User: Here are the sequences of a target and a nanobody designed against it.

Target, a DUF3168 domain-containing protein, possibly just one domain of it: MLLSEVREYLKTKIECPQWYIGKIDATKEQCIGIYSIRGPRNHIALGGLENTSYSTKAISILVHWGKNANIAEQKAQEVFNVLFGQDAVIGGKRVIDFKMITTEPIGVGTDKNNIYEYVIEVNIIHER

Starting nanobody: EVQLVESGGGLVQAGGSLRLSCVASGITYPLKYMAWYRQPPGNERDWVATILGDRTDYADSVKGRFTVSRDNAKNTLYLQMNSLEPEDTATYYCWDQFEDIWGQGTLVTVSS

Computed backbone of the complex, before any changes:
């Protein structure tokens, strides 16, 4: 499953002026970046059951959303809600579960331009 | 250009403590999502600890002994390592999720 396929799915659910893969342009007031979880091991946190018929795509979503804390939190919650508990087909593959590793959007403060940012971490369990 | 530089490694006896530092330079805003990894001699890098906003998570092998923290005013990530065991001997690396960069590593040797 590609990050670009995840982006295209999210674009059908979420109004956002600019989407990024593996980076953001922090000069934008409103954008969403989609990242693989990287390193020698993709993810060690709360373990899901391994299933040989399915694969896992571990991602982080960075919501970079303006100078109003309430609007940014609401947007981050909107992104969380289009994943948690939803049925989906992404890149022609059925999603079995969106395993939310963060049980809510995690606020990470503002950047130097005073733009509020939130992180959502999810394991996408999908058919092979 | 963002760079990560680890320090604070060294030789310590079992049961001892060390504090590792990871200083980020060239960064334009606070550290968001950082992790510590370690690579024992001749082995793969293993995840140790993660900090994401105010949330911290630890590998089971270090839980209760290691504490990750950060000081955004200094752009520095810390790893406080207590009750060190010979199995903790490794090169320790910091990693930034969103910049996808690694530090050069700092060697920790725990003697029995």
């Amino acid at each position: 499953m590609l990050l670009s396929e995840v982006r295209e799915y999210l674009k059908t659910k979420i109004e956002c002026p600019q989407w990024y893969i593996g980076k953001i342009d922090a000069t934008k007031e409103q954008c969403i970046g989609i990242y693989s979880i990287r390193g020698p091991r993709n993810h060690i946190a709360l373990g899901g059951l391994e299933n040989t018929s399915y694969s896992t795509k571990a991602i982080s979503i960075l919501v970079h959303w303006g100078k109003n804390a309430n609007i940014a939190e609401q947007k981050a919650q909107e992104v969380f809600n289009v994943l948690f508990g939803q049925d989906a087909v992404i890149g022609g593959k059925r999603v079995i579960d969106f395993k939310m590793i963060t049980t809510e959007p995690i606020g990470v403060g503002t950047d130097k331009n005073n733009i509020y940012e939130y992180v959502i971490e999810v394991n996408i369990i999908h058919e092979r | 250009e963002v760079q990560l530089v680890e320090s604070g490694g060294g030789l310590v006896q079992a049961g001892g403590s060390l504090r590792l530092s990871c200083v980020a330079s060239g960064i334009t805003y606070p550290l968001k999502y950082m992790a510590w990894y370690r690579q024992p001699p001749g082995n793969e890098r293993d995840w140790v600890a993660t900090i994401l906003g105010d949330r911290t998570d630890y590998a089971d092998s270090v839980k209760g002994r290691f504490t990750v923290s950060r000081d955004n005013a200094k752009n520095t990530l810390y790893l406080q390592m207590n009750s060190l065991e010979p199995e903790d001997t490794a090169t320790y690396y910091c990693w930034d999720q969103f910049e996808d960069i690694w530090g050069q590593g700092t060697l920790v040797t725990v003697s029995s």

Where do they meet?

Reply: On a face of the target's strands that includes Tyr35, Leu62, Ile106, Val108 and Val119, with charges at Glu117, Glu121 and the loop residue Arg38. All three of the binder's CDR loops and some of its framework reach this site. Numbering is sequential along each chain, not by an antibody scheme. The structures and outcomes here are all predictions, with no affinity measurements behind them.

User: Each trial mutates the binder and is compared with the best design so far. What does p.Tyr33Phe in CDR1 do?

Reply: Predicted affinity is about unchanged, so the starting design stays. Tyr33 lies against the target's Val119 and Glu121 and hydrogen-bonds to the latter. Phenylalanine, lacking the hydroxyl, keeps only its packing with Glu121, which suggests that the hydrogen bond adds little.

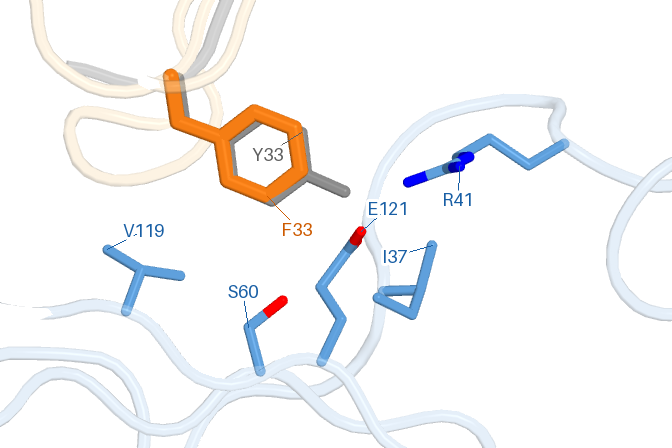
Position 33 in p.Tyr33Phe near target Val119 and Glu121, with the old side chain gray, the new one orange and target residues blue. The close-ups each come from a single predicted structure, whose polar contacts are dashed; the text counts only contacts that most of the models share.

User: What about p.Leu52Pro with p.Gly53Asn, in CDR2?

Reply: The pair is strongly disfavored by the calculation and is dropped. Leu52 rests on the target's Ile106 and Val119, while Gly53 grazes Gly107 and Val108. The variant cannot be placed reliably. Proline may spoil the hydrophobic contact or asparagine may crowd the strand, but their effects cannot be separated.

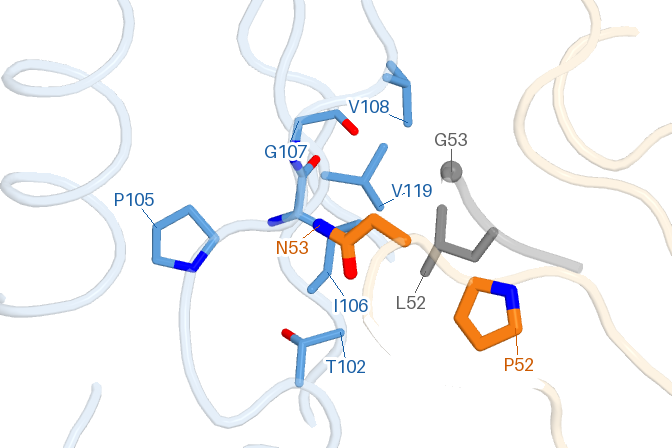
The p.Leu52Pro and p.Gly53Asn variant overlaid on the earlier pose, beside target Ile106, Gly107, Val108 and Val119.

User: And p.Gly53Arg together with p.Asp100Glu in CDR3?

Reply: This is a far poorer predicted binder, and neither mutation is kept. Asp100 forms a salt bridge with the target's Arg38, and glutamate preserves the charge needed for it. That makes the bulky arginine at 53 the likelier culprit, though no dependable pose emerges to confirm it.

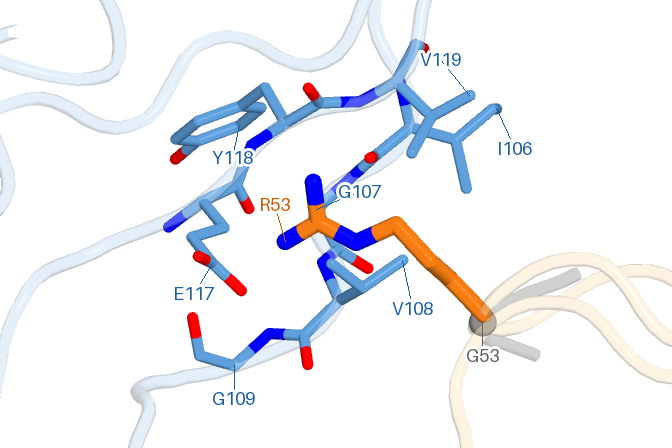
The p.Gly53Arg side chain overlaid on the earlier pose, near target Ile106, Gly107 and Val108.

User: How does p.Tyr33Phe fare with p.Gly53Leu?

Reply: Predicted affinity falls sharply, so the pair is set aside. Its position on the target is uncertain. Since p.Tyr33Phe alone is about neutral, the loss points to Leu53. There may be no room for it beside the target's Gly107 and Val108, or the loop may need glycine's backbone freedom.

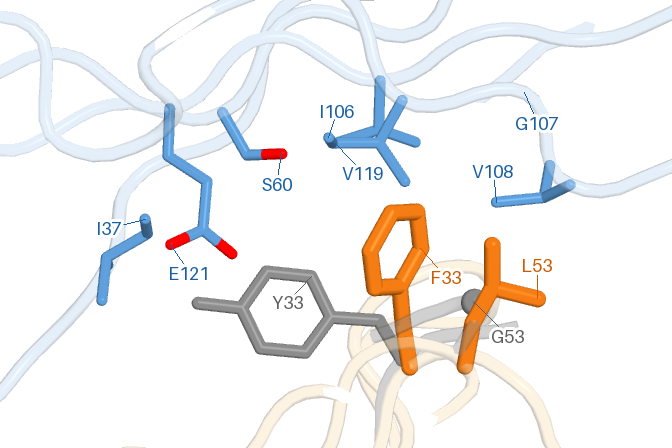
Close-up of p.Tyr33Phe and p.Gly53Leu with target Gly107, Val108, Val119 and Glu121.

User: What happens with p.Phe98Glu in CDR3?

Reply: It is much less likely to bind, by the model, and Phe98 stays. The ring nestles among the target's Tyr35, Leu62 and Val119, whereas the glutamate variant finds no convincing arrangement. Burying a charge in that hydrophobic patch would probably be costly.

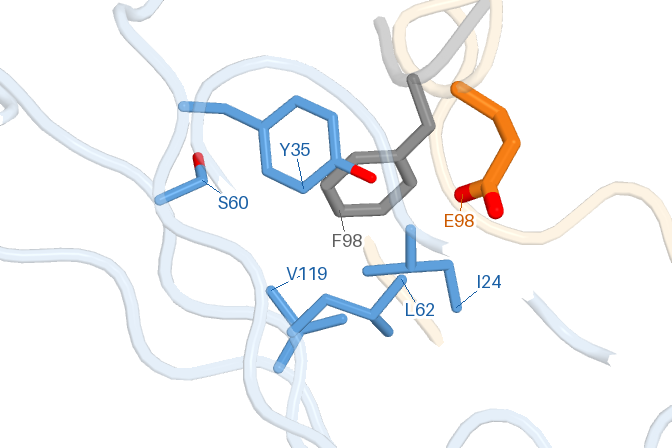
The p.Phe98Glu variant overlaid on the earlier pose, among target Tyr35, Leu62 and Val119.

User: And p.Tyr33Arg?

Reply: It is predicted to improve binding and becomes the best design so far. Arginine gives up tyrosine's contact with the target's Val119, but still lies along Glu121 and replaces the hydrogen bond with a salt bridge. As phenylalanine makes little difference here, the gain plausibly comes from pairing opposite charges.

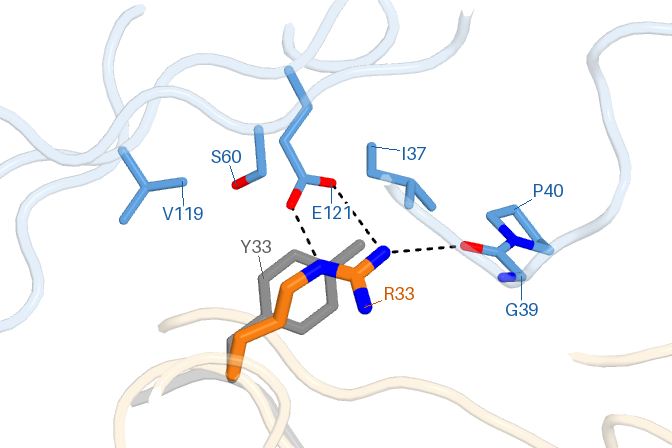
Close-up of p.Tyr33Arg with target Ile37, Val119 and Glu121.

User: With Arg33 in place, what does its neighbor's mutation p.Lys32Leu do?

Reply: The calculation strongly disfavors it, so lysine is retained. Lys32 makes a salt bridge with the target's Glu117, which leucine cannot do. The variant has no trustworthy pose, so the missing charge is a likely explanation only.

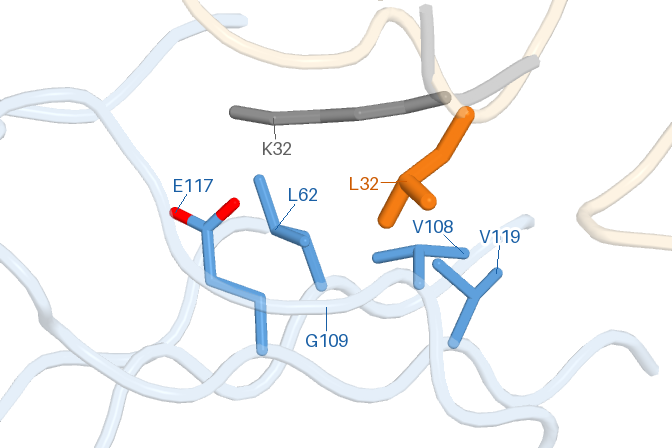
The p.Lys32Leu variant overlaid on the earlier pose, near target Val108 and Glu117.

User: What about p.Arg55Tyr in CDR2 with p.Gln97Phe in CDR3?

Reply: Predicted affinity rises sharply, and both join Arg33 in the best design so far. Arg55 hydrogen-bonds to the backbone of the target's Ile101, a residue Tyr55 only brushes. Gln97 hydrogen-bonds to the backbone of the target's Ser36, whereas Phe97 spreads across Tyr35, Ser36, Ile37 and Ser60.

The binder's Trp95 and Asp100 also lose their contacts with the target's Arg38. Broad aromatic packing may outweigh these losses, but neither mutation is tested alone, so the credit belongs to the pair.

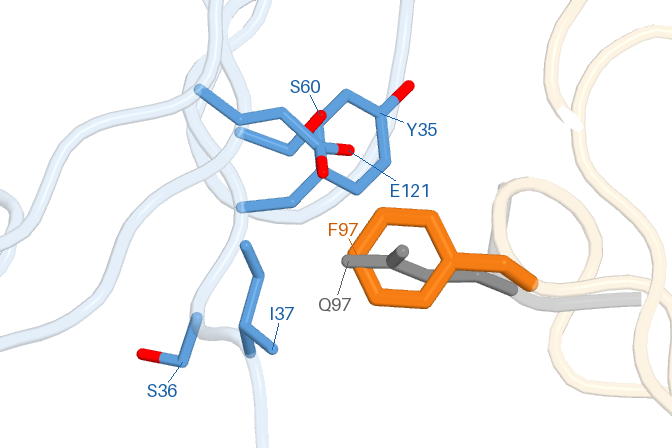
Close-up of p.Gln97Phe with target Tyr35, Ser36, Ile37 and Ser60.

User: On that background, how does p.Pro30Leu in CDR1 do?

Reply: It is about as good a predicted binder, and Pro30 stays. Proline touches the target's Thr110, while leucine touches Asp111 instead. One modest contact seems to substitute for another.

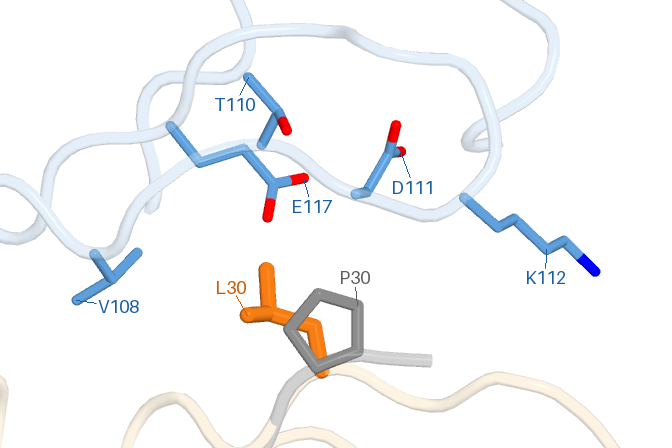
Close-up of p.Pro30Leu with target Thr110 and Asp111.

User: And p.Lys32His?

Reply: It is predicted to impair binding severely and is not kept. In the best design so far, Lys32 runs along the target's Val108 and pairs with Glu117. Histidine is shorter and mostly uncharged at neutral pH, so it probably cannot maintain that bridge, though the modelled complex is too uncertain to show this.

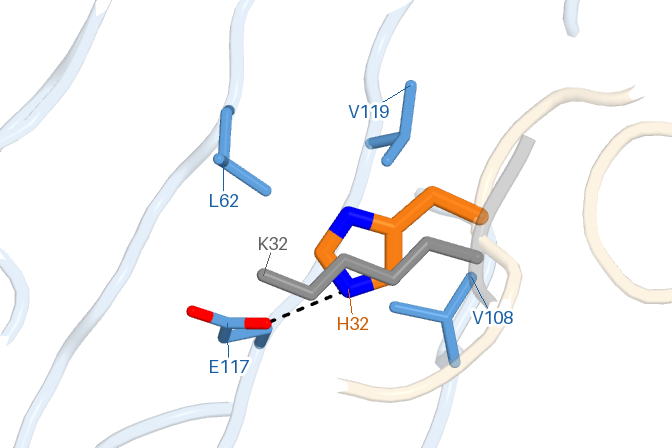
Close-up of p.Lys32His with target Val108 and Glu117.

User: What does p.Phe98Met do?

Reply: Predicted affinity falls steeply, so Phe98 remains. No reliable binding geometry emerges, even though methionine is hydrophobic. The target's Tyr35, Leu62 and Val119 may need a flat, rigid ring as well as a nonpolar surface.

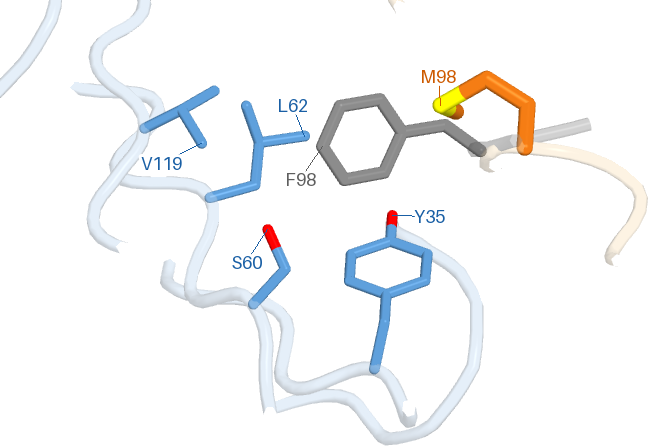
Close-up of p.Phe98Met with target Tyr35, Leu62 and Val119.

User: How about p.Lys32Val?

Reply: It is a much poorer predicted binder and is discarded. Valine keeps the contact with the target's Val108 but loses the Glu117 salt bridge. The binder shifts, bringing its Tyr29 and Pro30 onto Val108, while its Leu52 leaves the target's Ile106 and its Phe97 leaves Ser36. Together with the leucine and histidine results, this suggests that lysine's charge and reach help anchor the pose.

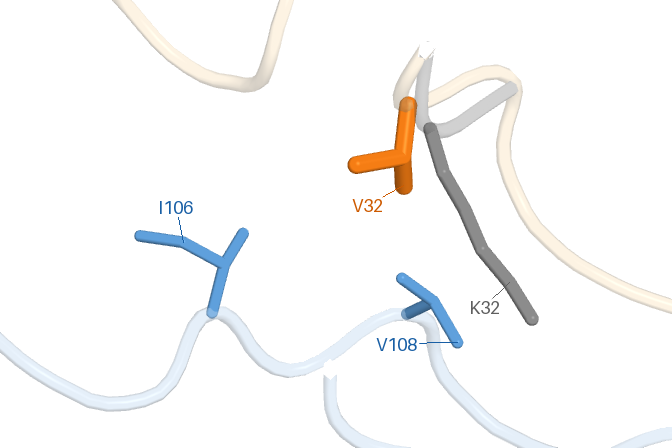
Close-up of p.Lys32Val with target Ile106 and Val108, the old binder overlaid on the new pose.

User: And p.Arg33His with p.Gly53Ser?

Reply: The variant is far less likely to bind, by the model, and neither mutation carries forward. Where it sits is unclear. Histidine probably forfeits the salt bridge to the target's Glu121, and even serine may be too large beside Ile106, Gly107 and Val108. Either or both could be responsible.

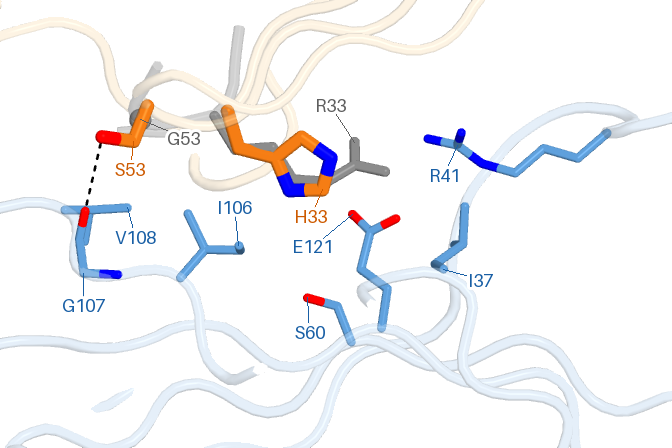
Close-up of p.Arg33His and p.Gly53Ser with target Ile106, Gly107, Val108 and Glu121.

User: What comes of p.Phe97Arg with p.Phe98Glu?

Reply: They are heavily disfavored by the calculation, so both rings stay. Their packing around the target's Tyr35 disappears and the binder moves. Arg97 bridges to the target's Glu121, which loses the binder's Arg33, and Glu98 lands near the like-charged Glu117.

The binder's Tyr55 replaces its Leu52 against the target's Ile106, and its Tyr37 and Trp95 engage the target's Arg38. These gains apparently cannot offset the lost packing and probable repulsion.

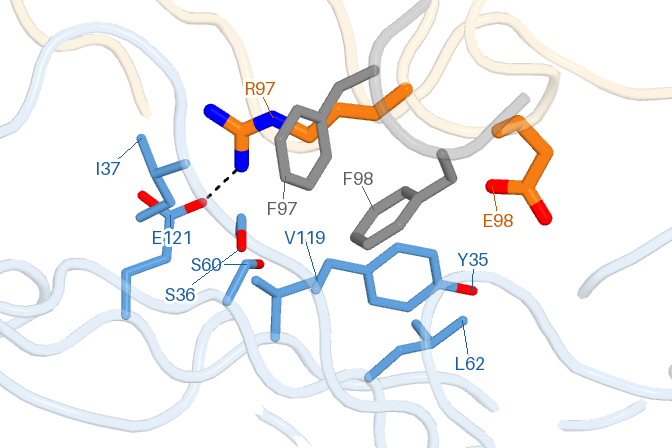
Close-up of p.Phe97Arg and p.Phe98Glu with target Tyr35, Leu62, Val119 and Glu121.

User: And p.Lys32Phe with p.Phe97Val?

Reply: Predicted affinity falls a long way, and the pair is dropped. The model cannot settle on a placement. Phe32 has no charge for the target's Glu117, and Val97 offers less surface to the strand around Tyr35. Since other replacements of Lys32 are so costly alone, this says little about valine at 97.

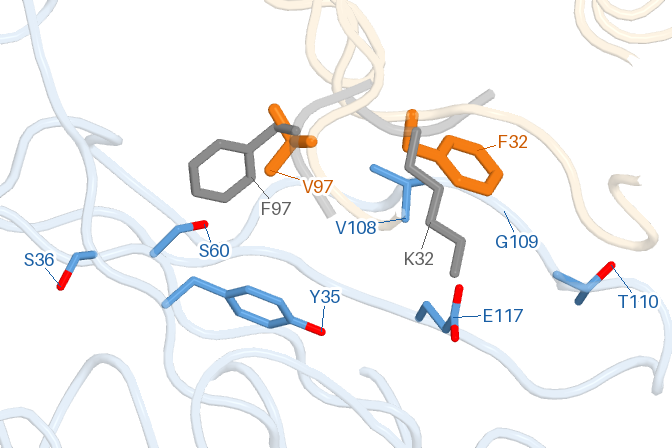
The p.Lys32Phe and p.Phe97Val variant overlaid on the earlier pose, near target Tyr35, Ser36, Val108 and Glu117.

User: What about p.Tyr55Gln with p.Phe98Ile?

Reply: They are predicted to impair binding greatly and are not adopted. The resulting pose is unreliable. Tyr55 has only a glancing contact with the target's Ile101, so losing the ring at 98 is the more plausible cause. That fits the methionine result, although isoleucine is not tested alone.

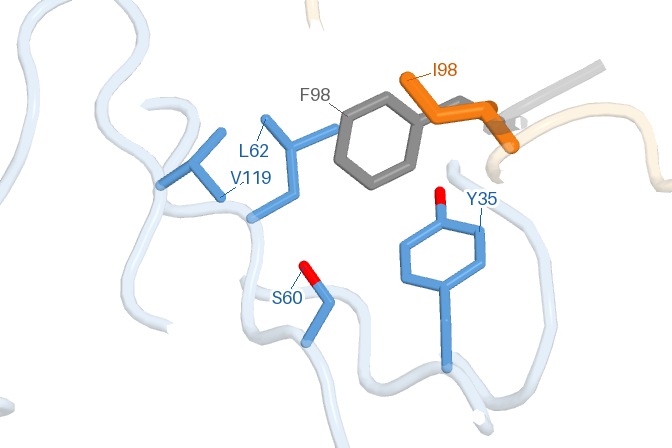
Close-up of p.Phe98Ile with target Tyr35, Leu62 and Val119.

User: And p.Gly53Thr with p.Phe97His?

Reply: This is a far poorer predicted binder, so the best design so far stands. No credible docking emerges. Threonine adds a branched side chain close to the target's Gly107, while histidine puts a smaller, more polar ring where Phe97 meets the target's Tyr35 and Ile37. Their shares of the loss are unknown.

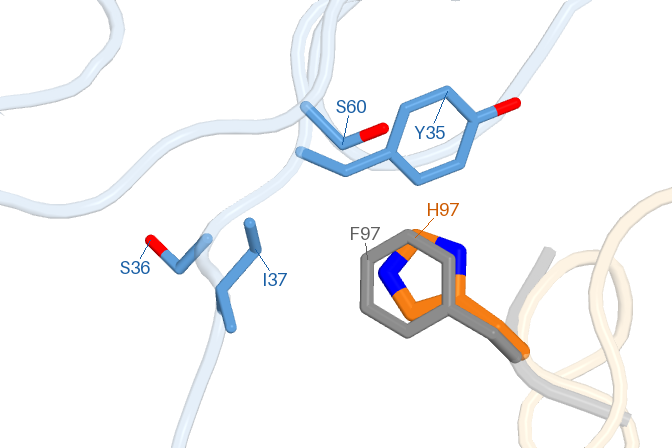
The p.Phe97His side chain overlaid on the earlier pose, near target Tyr35, Ser36, Ile37 and Ser60.

User: Which design is best overall?

Reply: The one carrying p.Tyr33Arg, p.Arg55Tyr and p.Gln97Phe. It is a far better predicted binder than the start, and its interface is modelled with confidence.

Its sequence is: EVQLVESGGGLVQAGGSLRLSCVASGITYPLKRMAWYRQPPGNERDWVATILGDYTDYADSVKGRFTVSRDNAKNTLYLQMNSLEPEDTATYYCWDFFEDIWGQGTLVTVSS

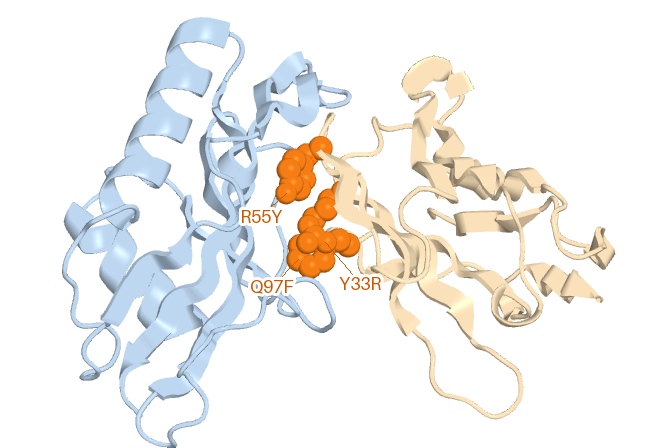
The whole final complex, with the target pale blue, the binder pale orange and the side chains that differ from the start as orange spheres.

User: So what does this target want from a binder?

Reply: The predictions favor two long, positive side chains in CDR1: Lys32 for the target's Glu117, and Arg33 for its Glu121. They also favor two aromatic rings in CDR3: Phe98 against the target's Tyr35, Leu62 and Val119, and Phe97 across Tyr35, Ser36, Ile37 and Ser60, though Phe97's benefit is seen only alongside Tyr55.

The binder's Leu52 adds nonpolar contact with the target's Ile106 and Val119, and its framework Trp47 rests on the target's Pro40. Binder position 30 accepts proline or leucine, and a salt bridge to the target's Arg38 appears dispensable.

The predictions argue against removing the charge at binder position 32 or swapping the ring at 98 for an acidic or flexible side chain. They also favor leaving Gly53 alone, since every variant that enlarges it fares much worse, albeit always with a second mutation present.